# An antibody Fv against a fungal EthD domain

The binder covers a mostly helical surface of an EthD domain-containing protein from leotiomyceta, where charged side chains mingle with small nonpolar ones.

Target sequence: MESQQLLALTICGYKKSDISEEDYRHYMTKVHAPLVAGLMEKYGFVSWNMTHNTSATRPEMAKLYDPQFANVADYDAIVQIVFKDVDDFVRMKADPHFMKSVTPDHEKFADTKRSKYVTHLREE

Starting Fv: VH: EVQLQQSGGELAKPGASVKMSCKSSGYTYTDYLVHWAKQAAGAGLEWIGYIMMENGYTAYNAAFKGKATLAADKSSSTAYMAAAALTSEDSAVYYCARDDQNDDVYWGQGTTLTVSS VL: DVLMTQAPLTLPVSLGDQASISCRSSQALEDVNGVTYLEWYLQKPGQSPALLIYKVSDRASGVPDRFSGSGSGTDFTLKISRVEAEDLGVYYCFQESVDYSTFGGGTKLEIK

The two are predicted to dock like this:
Amino acid sequence: MESQQLLALTICGYKKSDISEEDYRHYMTKVHAPLVAGLMEKYGFVSWNMTHNTSATRPEMAKLYDPQFANVADYDAIVQIVFKDVDDFVRMKADPHFMKSVTPDHEKFADTKRSKYVTHLREE
Amino acid sequence: EVQLQQSGGELAKPGASVKMSCKSSGYTYTDYLVHWAKQAAGAGLEWIGYIMMENGYTAYNAAFKGKATLAADKSSSTAYMAAAALTSEDSAVYYCARDDQNDDVYWGQGTTLTVSS
Amino acid sequence: DVLMTQAPLTLPVSLGDQASISCRSSQALEDVNGVTYLEWYLQKPGQSPALLIYKVSDRASGVPDRFSGSGSGTDFTLKISRVEAEDLGVYYCFQESVDYSTFGGGTKLEIK
């Protein structure tokens, strides 16, 4: 059995201003995620997850108050994608389905101009 | 308006190599595929492969592996196809096609390759 | 490898007729994401191919509504409700759902 160092892409995203929080979450979980799920499996991605900041959860952050938590982030959603090799992501991006259906679908729910991205080493 | 300009016709002897180009004009994203297709005289279209301009990834029809090599220069929005060890069976019109987001597809005018002794 | 078989190979028509062109694949064209990337192209004499239909049934920009595509699984059809002179040429189906991409053998639409 071999341990393999993993990489993660973290996407910090914002909803479009003209849709509701509920429609954003519904679209991401029930429409957009299924468009991508087959590709994640096809290219051997290890895992991925999605979390949302909502009007219900943002007040919970205030209850966790501690001076060290003063700089609260305002992202609407965080997606983390875990893979063994950046080349797996490169191949997925070149799949016709990603280019034709996944990429344009982002414009239906996301304010892509505000998104922030980091690729980082995943510690086990 | 997206337009594709392919390089001029080629004459080659058997055993030679050729490299042809496909330049996309205008401001463009590099997040698109360029397909290549072969059409011998009197024949149908045959898919050769594609290259993803943004990252250089290539995929090939098994029949063209070892015959065709695809490359891209995204700074000039130009895709290339090279073919080696030419025979008379390689004589054809070669097309490039830019395959964009939202299922937009644009074709070049074709490059005629003639391989003869 | 996915084999794409078109029928008929030649389709003679009179102007104003309805035309129907078949494309059959050797395996189902739903990709791993449940989408069928099946396209139709027209190559007019002396010209490069041009996109007519994508995703089985969606018309490309500027394509008249007399062109319609349908089908699923392994069987796909292009219909032209009223053939005009500018519709003459060779029609190709093209798939990019499974095992990369494949053209059909072509169907020549010509005047009877």

H: and L: mark the binder's heavy and light chains, each numbered sequentially; unprefixed residues belong to the target. Each variant is compared with the reference, the best design so far. All structures and binding effects here come from computation, not experiment.

## The H97 and R91 patches

Q: In CDR-L1, L:Y37 hydrogen-bonds to H97 and S101 and lies against H97 and K100. What does L:Y37→H do?

A: Predicted affinity falls. No reliable pose emerges, but the shorter, more polar ring probably covers this patch less well.

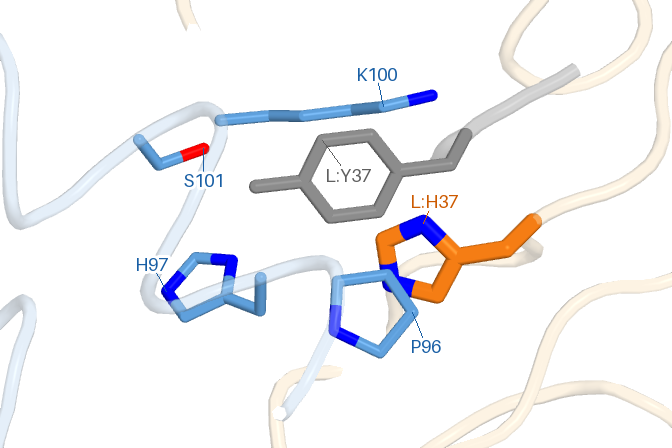
L:Y37→H beside P96, H97, K100 and S101, with the old side chain gray, the new orange and target residues blue. Only one of the repeated predictions is pictured each time, with dashes for its possible hydrogen bonds; only those that persist from model to model count as bonds in the text.

Q: H:Y57 in CDR-H2 rests on R91 and A94. How does H:Y57→V fare?

A: It is a far poorer predicted binder, with an uncertain pose. Valine is likely too short to replace the ring's broad contact.

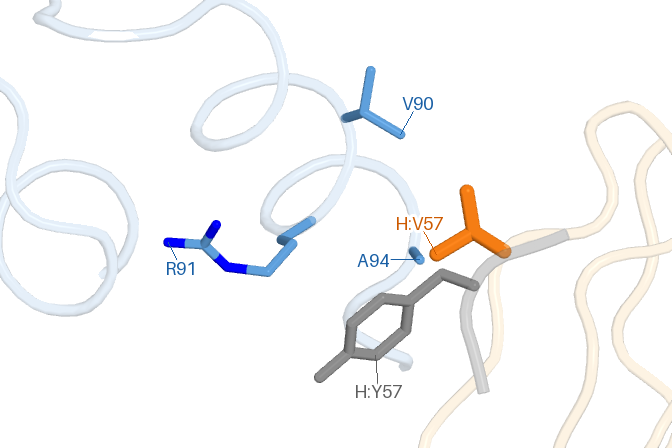
H:Y57→V near V90, R91 and A94.

Q: H:D99 pairs with K100 and touches M99, while L:N33 contacts H97 and hydrogen-bonds to the G38 and L39 backbone. What follows from changing these and both tyrosines, in H:Y57→R/H:D99→E/L:N33→L/L:Y37→F?

A: Predicted affinity falls steeply, and the complex cannot be placed with confidence. Lost hydrogen-bonding groups or an arginine facing R91 could contribute, but no single substitution can be blamed.

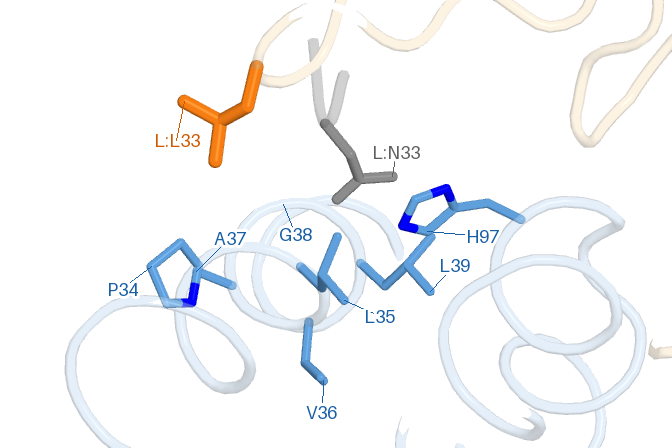
Overlay of L:N33→L near G38, L39 and H97.

Q: L:V35 leans on H97, and H:Y57 on R91 and A94. What about H:Y57→T/L:V35→G?

A: The pair is expected to reduce affinity greatly. Without a dependable pose, the likeliest explanation is that both smaller residues give up contact area.

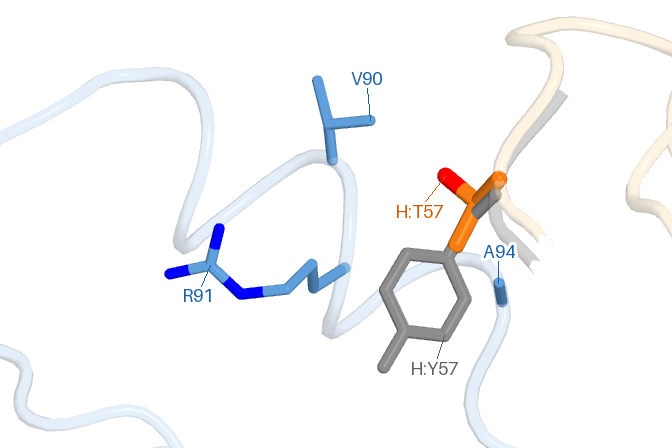
H:Y57→T near V90, R91 and A94.

Q: Can L:Y37→R take over the tyrosine's contacts with H97, K100 and S101?

A: It is predicted to impair binding, and the pose is unresolved. Arginine lacks the ring and would bring positive charge near K100. The starting design remains the reference.

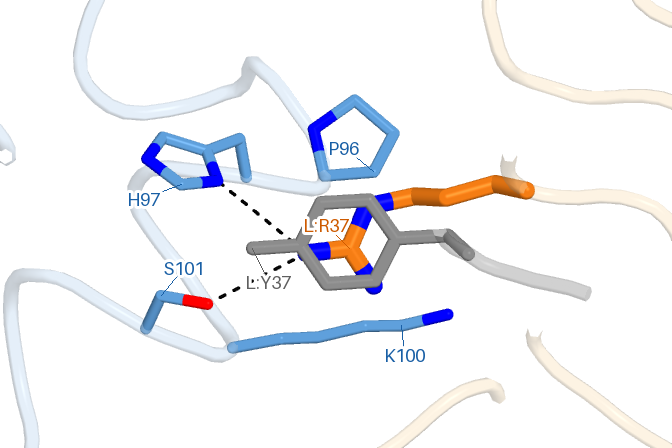
L:Y37→R beside P96, H97, K100 and S101.

## Around P96 and K100

Q: L:E96 in CDR-L3 touches P96 and forms a salt bridge with K100. What is the effect of L:E96→L?

A: Predicted affinity rises, and this variant becomes the reference. Leucine sits on P96, now joined by L:Y37, and the H:D100 backbone hydrogen-bonds to K100. The glutamate's salt bridge goes, as do hydrogen bonds from H:Y50 to A94 and L:Y37 to S101. Proline's nonpolar ring probably prefers leucine, and K100 has other acidic partners.

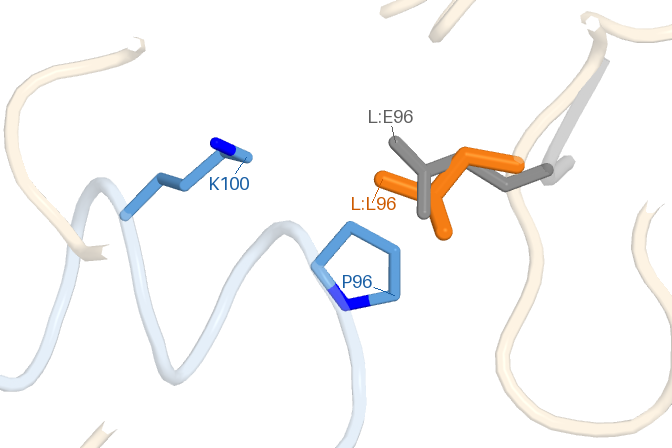
Overlay of L:E96→L beside P96 and K100.

Q: H:D31 pairs with K93, H:D99 and the H:D100 backbone engage K100, and L:N33 touches H97. How does H:D31→W/H:D99→W/H:D100→W/L:N33→L compare?

A: This is a much poorer predicted binder, with no trustworthy pose. Three tryptophans may crowd the site while removing charges that complement its lysines.

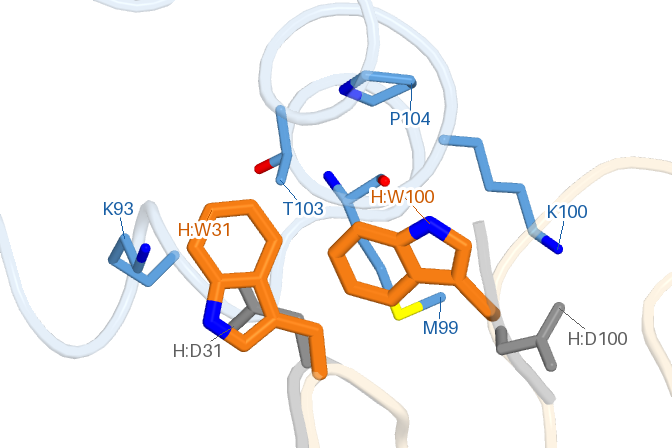
Overlay of H:D31→W/H:D100→W near K93, M99 and K100.

Q: L:Y37 now spans P96, H97 and K100, and L:D99 forms a salt bridge with R91. What happens with L:Y37→W/L:D99→Q?

A: Predicted affinity falls sharply. Tryptophan keeps H97 and K100 but misses P96, glutamine finds no steady partner, and L:V98 leaves R91 and A94. CDR-L3 seems to lose its hold, though either substitution could be responsible.

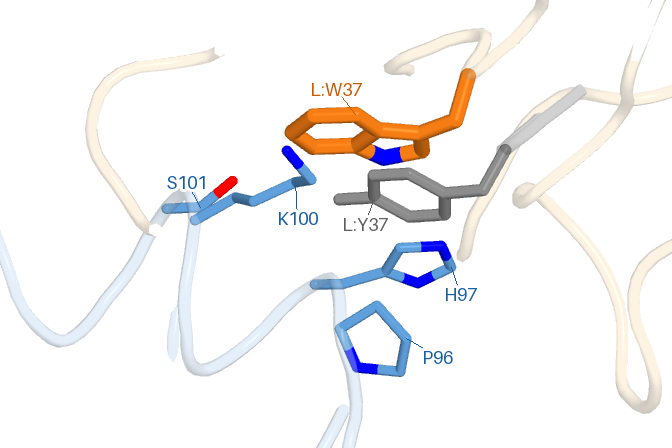
L:Y37→W beside P96, H97, K100 and S101.

Q: H:L33 touches M99 and H:D103 pairs with K100, while H:E54 and L:V35 have no stable contact in this reference. What does H:L33→Q/H:E54→Q/H:D103→N/L:V35→I do?

A: The set is expected to enhance affinity and is carried forward. H:Q33 keeps M99 and hydrogen-bonds to the A94 backbone, H:N103 hydrogen-bonds to K100, and H:M52 reaches M99. L:I35 grazes H97 and S101; H:Q54 stays free. The new backbone bond may help, but its share cannot be separated.

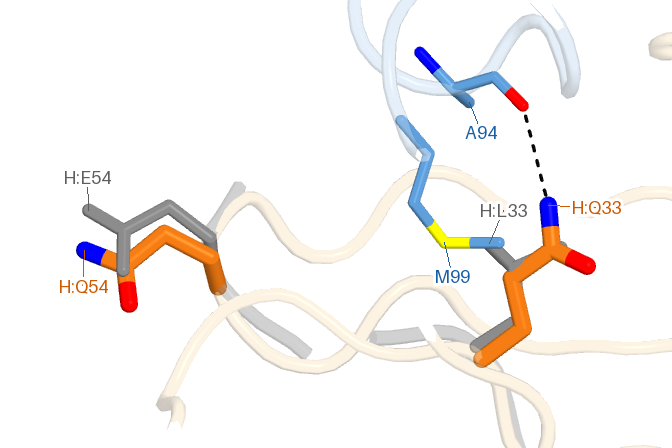
H:L33→Q/H:E54→Q with A94 and M99.

## The heavy-chain loops and the rim

Q: Neither H:M53 in CDR-H2 nor L:Y100 in CDR-L3 steadily touches the target. Does H:M53→F/L:Y100→S matter?

A: It is predicted to improve binding and becomes the reference. Neither new residue makes steady contact, yet H:Y29 gains a hydrogen bond to T112 and H:T30 meets T103. The effect is presumably indirect, perhaps through loop shape.

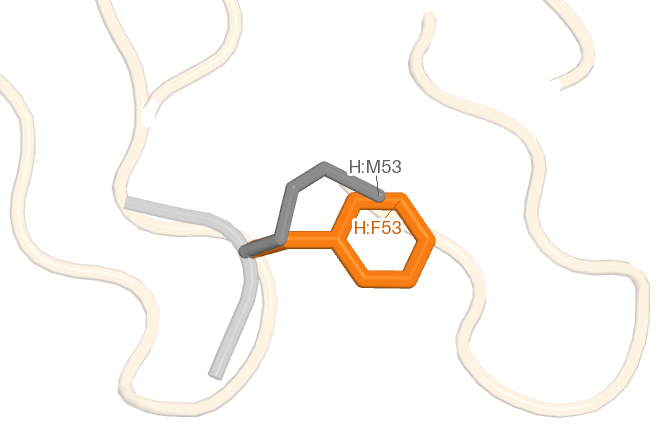
H:M53→F, with no target residue close enough to draw.

Q: H:Q33 in CDR-H1 bonds to the A94 backbone and touches M99. How does H:Q33→W perform?

A: Predicted affinity is about the same, so glutamine stays. Tryptophan preserves both contacts and adds P96 and K100, while H:Y57 loses a hydrogen bond to R91. Gains and losses may cancel.

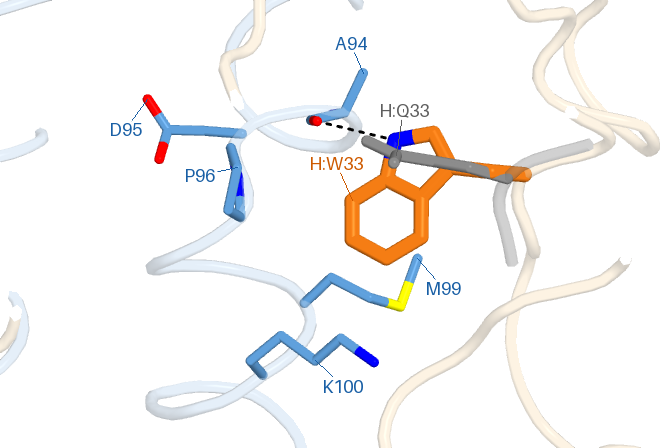
H:Q33→W among A94, P96, M99 and K100.

Q: H:D31 skims M99, the H:D100 backbone bonds to K100, L:N33 touches H97, and L:V98 lies on R91, A94 and D95. What comes of H:D31→W/H:D100→W/L:N33→H/L:V98→W?

A: Predicted affinity falls a long way. H:W31 reaches K93, L:H33 hydrogen-bonds to L35 and H97, and L:W98 trades A94 for Y43. However, H:W100 has no steady contact, and H:Y29, H:T30 and H:M52 lose T112, T103 and M99. The added bulk may displace the heavy chain.

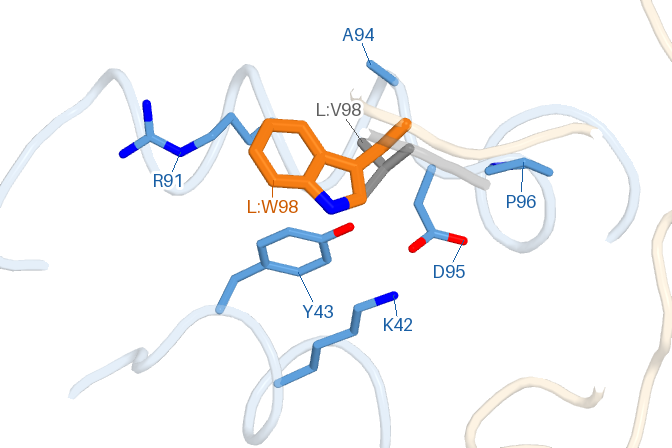
L:V98→W near Y43, R91, A94 and D95.

Q: H:T30 in CDR-H1 rests against T103. What about H:T30→L?

A: Leucine is expected to reduce affinity. It still touches T103, so the contacts offer no explanation; a small polar residue may better suit this edge.

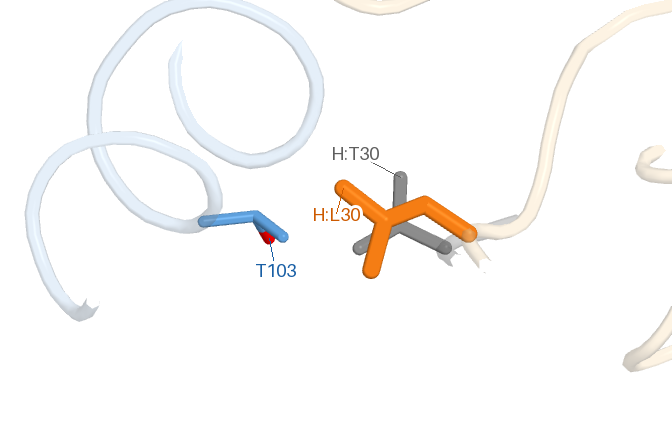
H:T30→L beside T103.

Q: L:N33 lies on H97, and L:I35 brushes H97 and S101. What does L:N33→G/L:I35→Q change?

A: Predicted binding is essentially unchanged, and the reference stands. Both new residues only graze the target, while L:E30 pairs with K42 and H:Q101 meets T103. This tip of CDR-L1 appears tolerant.

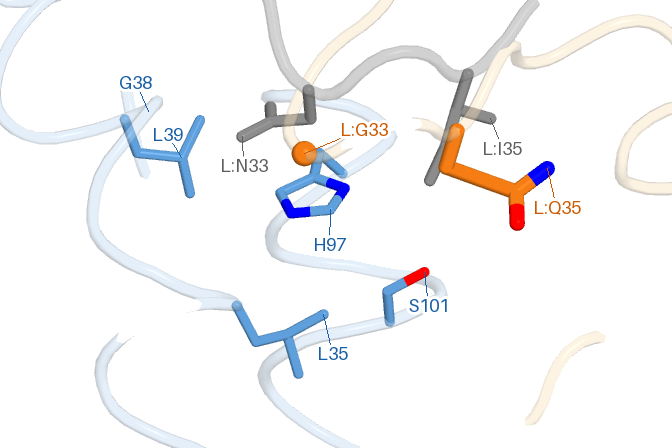
L:N33→G/L:I35→Q near G38, L39, H97 and S101.

## The R91–K100 stretch and its flanks

Q: H:Y32 skims M99, H:D99 pairs with K100, L:Y37 covers P96, H97 and K100, and L:D99 pairs with R91. How does H:Y32→S/H:D99→Y/L:Y37→F/L:D99→N fare?

A: It is predicted to impair binding severely. Phenylalanine keeps the tyrosine's packing and H:Y99 touches M99, but H:S32 and L:N99 have no steady partner, and the T103 and T112 contacts disappear. Losing both salt bridges is a plausible cause, though not an isolated one.

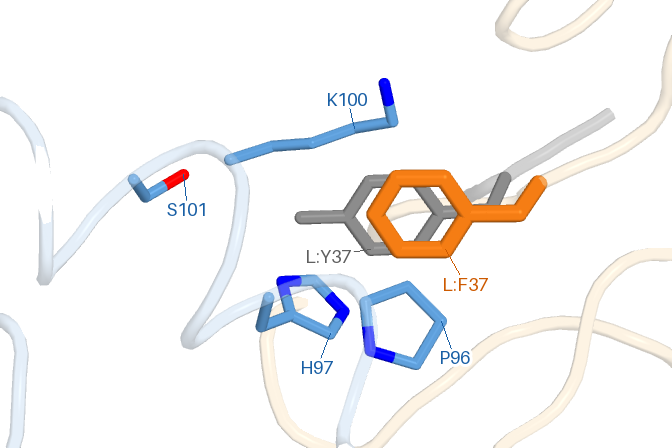
L:Y37→F beside P96, H97, K100 and S101.

Q: H:Y50 in CDR-H2 sits against A94. What is the result of H:Y50→N?

A: The variant is a poorer predicted binder. Asparagine makes no lasting contact, and H:Y29 and H:T30 slip off T112 and T103. The ring may help seat the heavy chain.

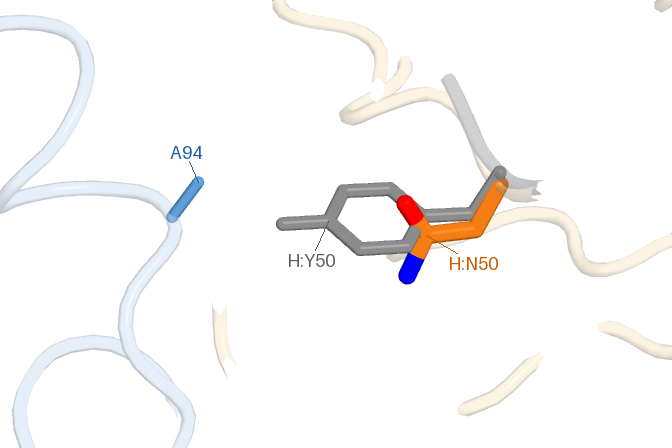
H:Y50→N near A94.

Q: H:Y29 hydrogen-bonds to T112 and lies on K113, while L:V98 covers R91, A94 and D95. What does H:Y29→S/L:V98→A do?

A: Predicted affinity falls markedly. Serine loses touch with the target and alanine keeps only D95. R91 also loses its bonds to H:Y57 and L:D99. Both side chains are probably too short, and new CDR-L1 contacts do not compensate.

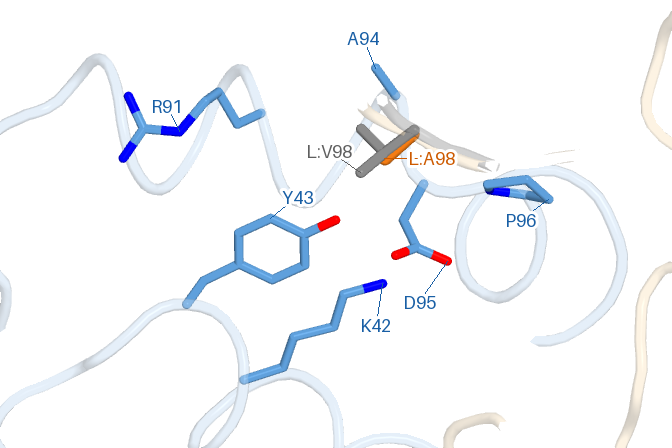
L:V98→A near R91, A94 and D95.

## What this target wants

The best design carries H:L33→Q/H:M53→F/H:E54→Q/H:D103→N/L:V35→I/L:E96→L/L:Y100→S. It is a far better predicted binder than the start, with a confidently modelled interface.

Final Fv: VH: EVQLQQSGGELAKPGASVKMSCKSSGYTYTDYQVHWAKQAAGAGLEWIGYIMFQNGYTAYNAAFKGKATLAADKSSSTAYMAAAALTSEDSAVYYCARDDQNNDVYWGQGTTLTVSS VL: DVLMTQAPLTLPVSLGDQASISCRSSQALEDVNGITYLEWYLQKPGQSPALLIYKVSDRASGVPDRFSGSGSGTDFTLKISRVEAEDLGVYYCFQLSVDSSTFGGGTKLEIK

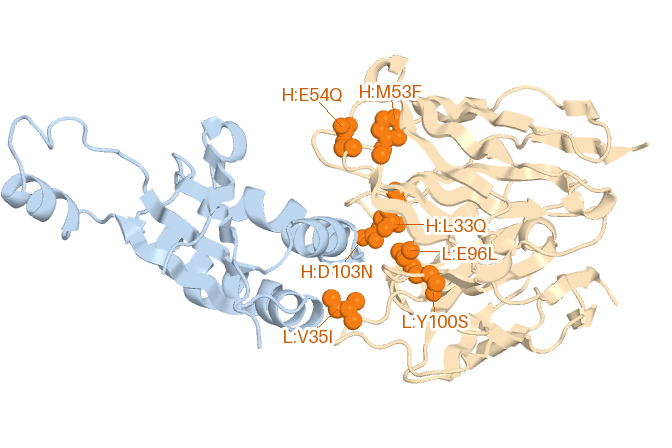
The final complex, with the target pale blue, the binder pale orange and substituted side chains as orange spheres.

The predictions favor tyrosines at L:37 over P96, H97 and K100, at H:57 against R91 and A94, and at H:50 beside A94. They prefer leucine to glutamate at L:96, facing P96, and threonine to leucine at H:30, facing T103. At H:33, glutamine and tryptophan serve about equally, each bonding to the A94 backbone.

Evidence from combined substitutions also supports keeping H:D99 for K100, L:D99 for R91, valine at L:98 and tyrosine at H:29 for T112 and K113. The CDR-L1 tip at L:33 and L:35 allows some freedom.

The predictions argue against shrinking the contact tyrosines, placing arginine near K100, removing the two remaining salt bridges, or adding several tryptophans at once. Extra contacts alone do not ensure higher predicted affinity.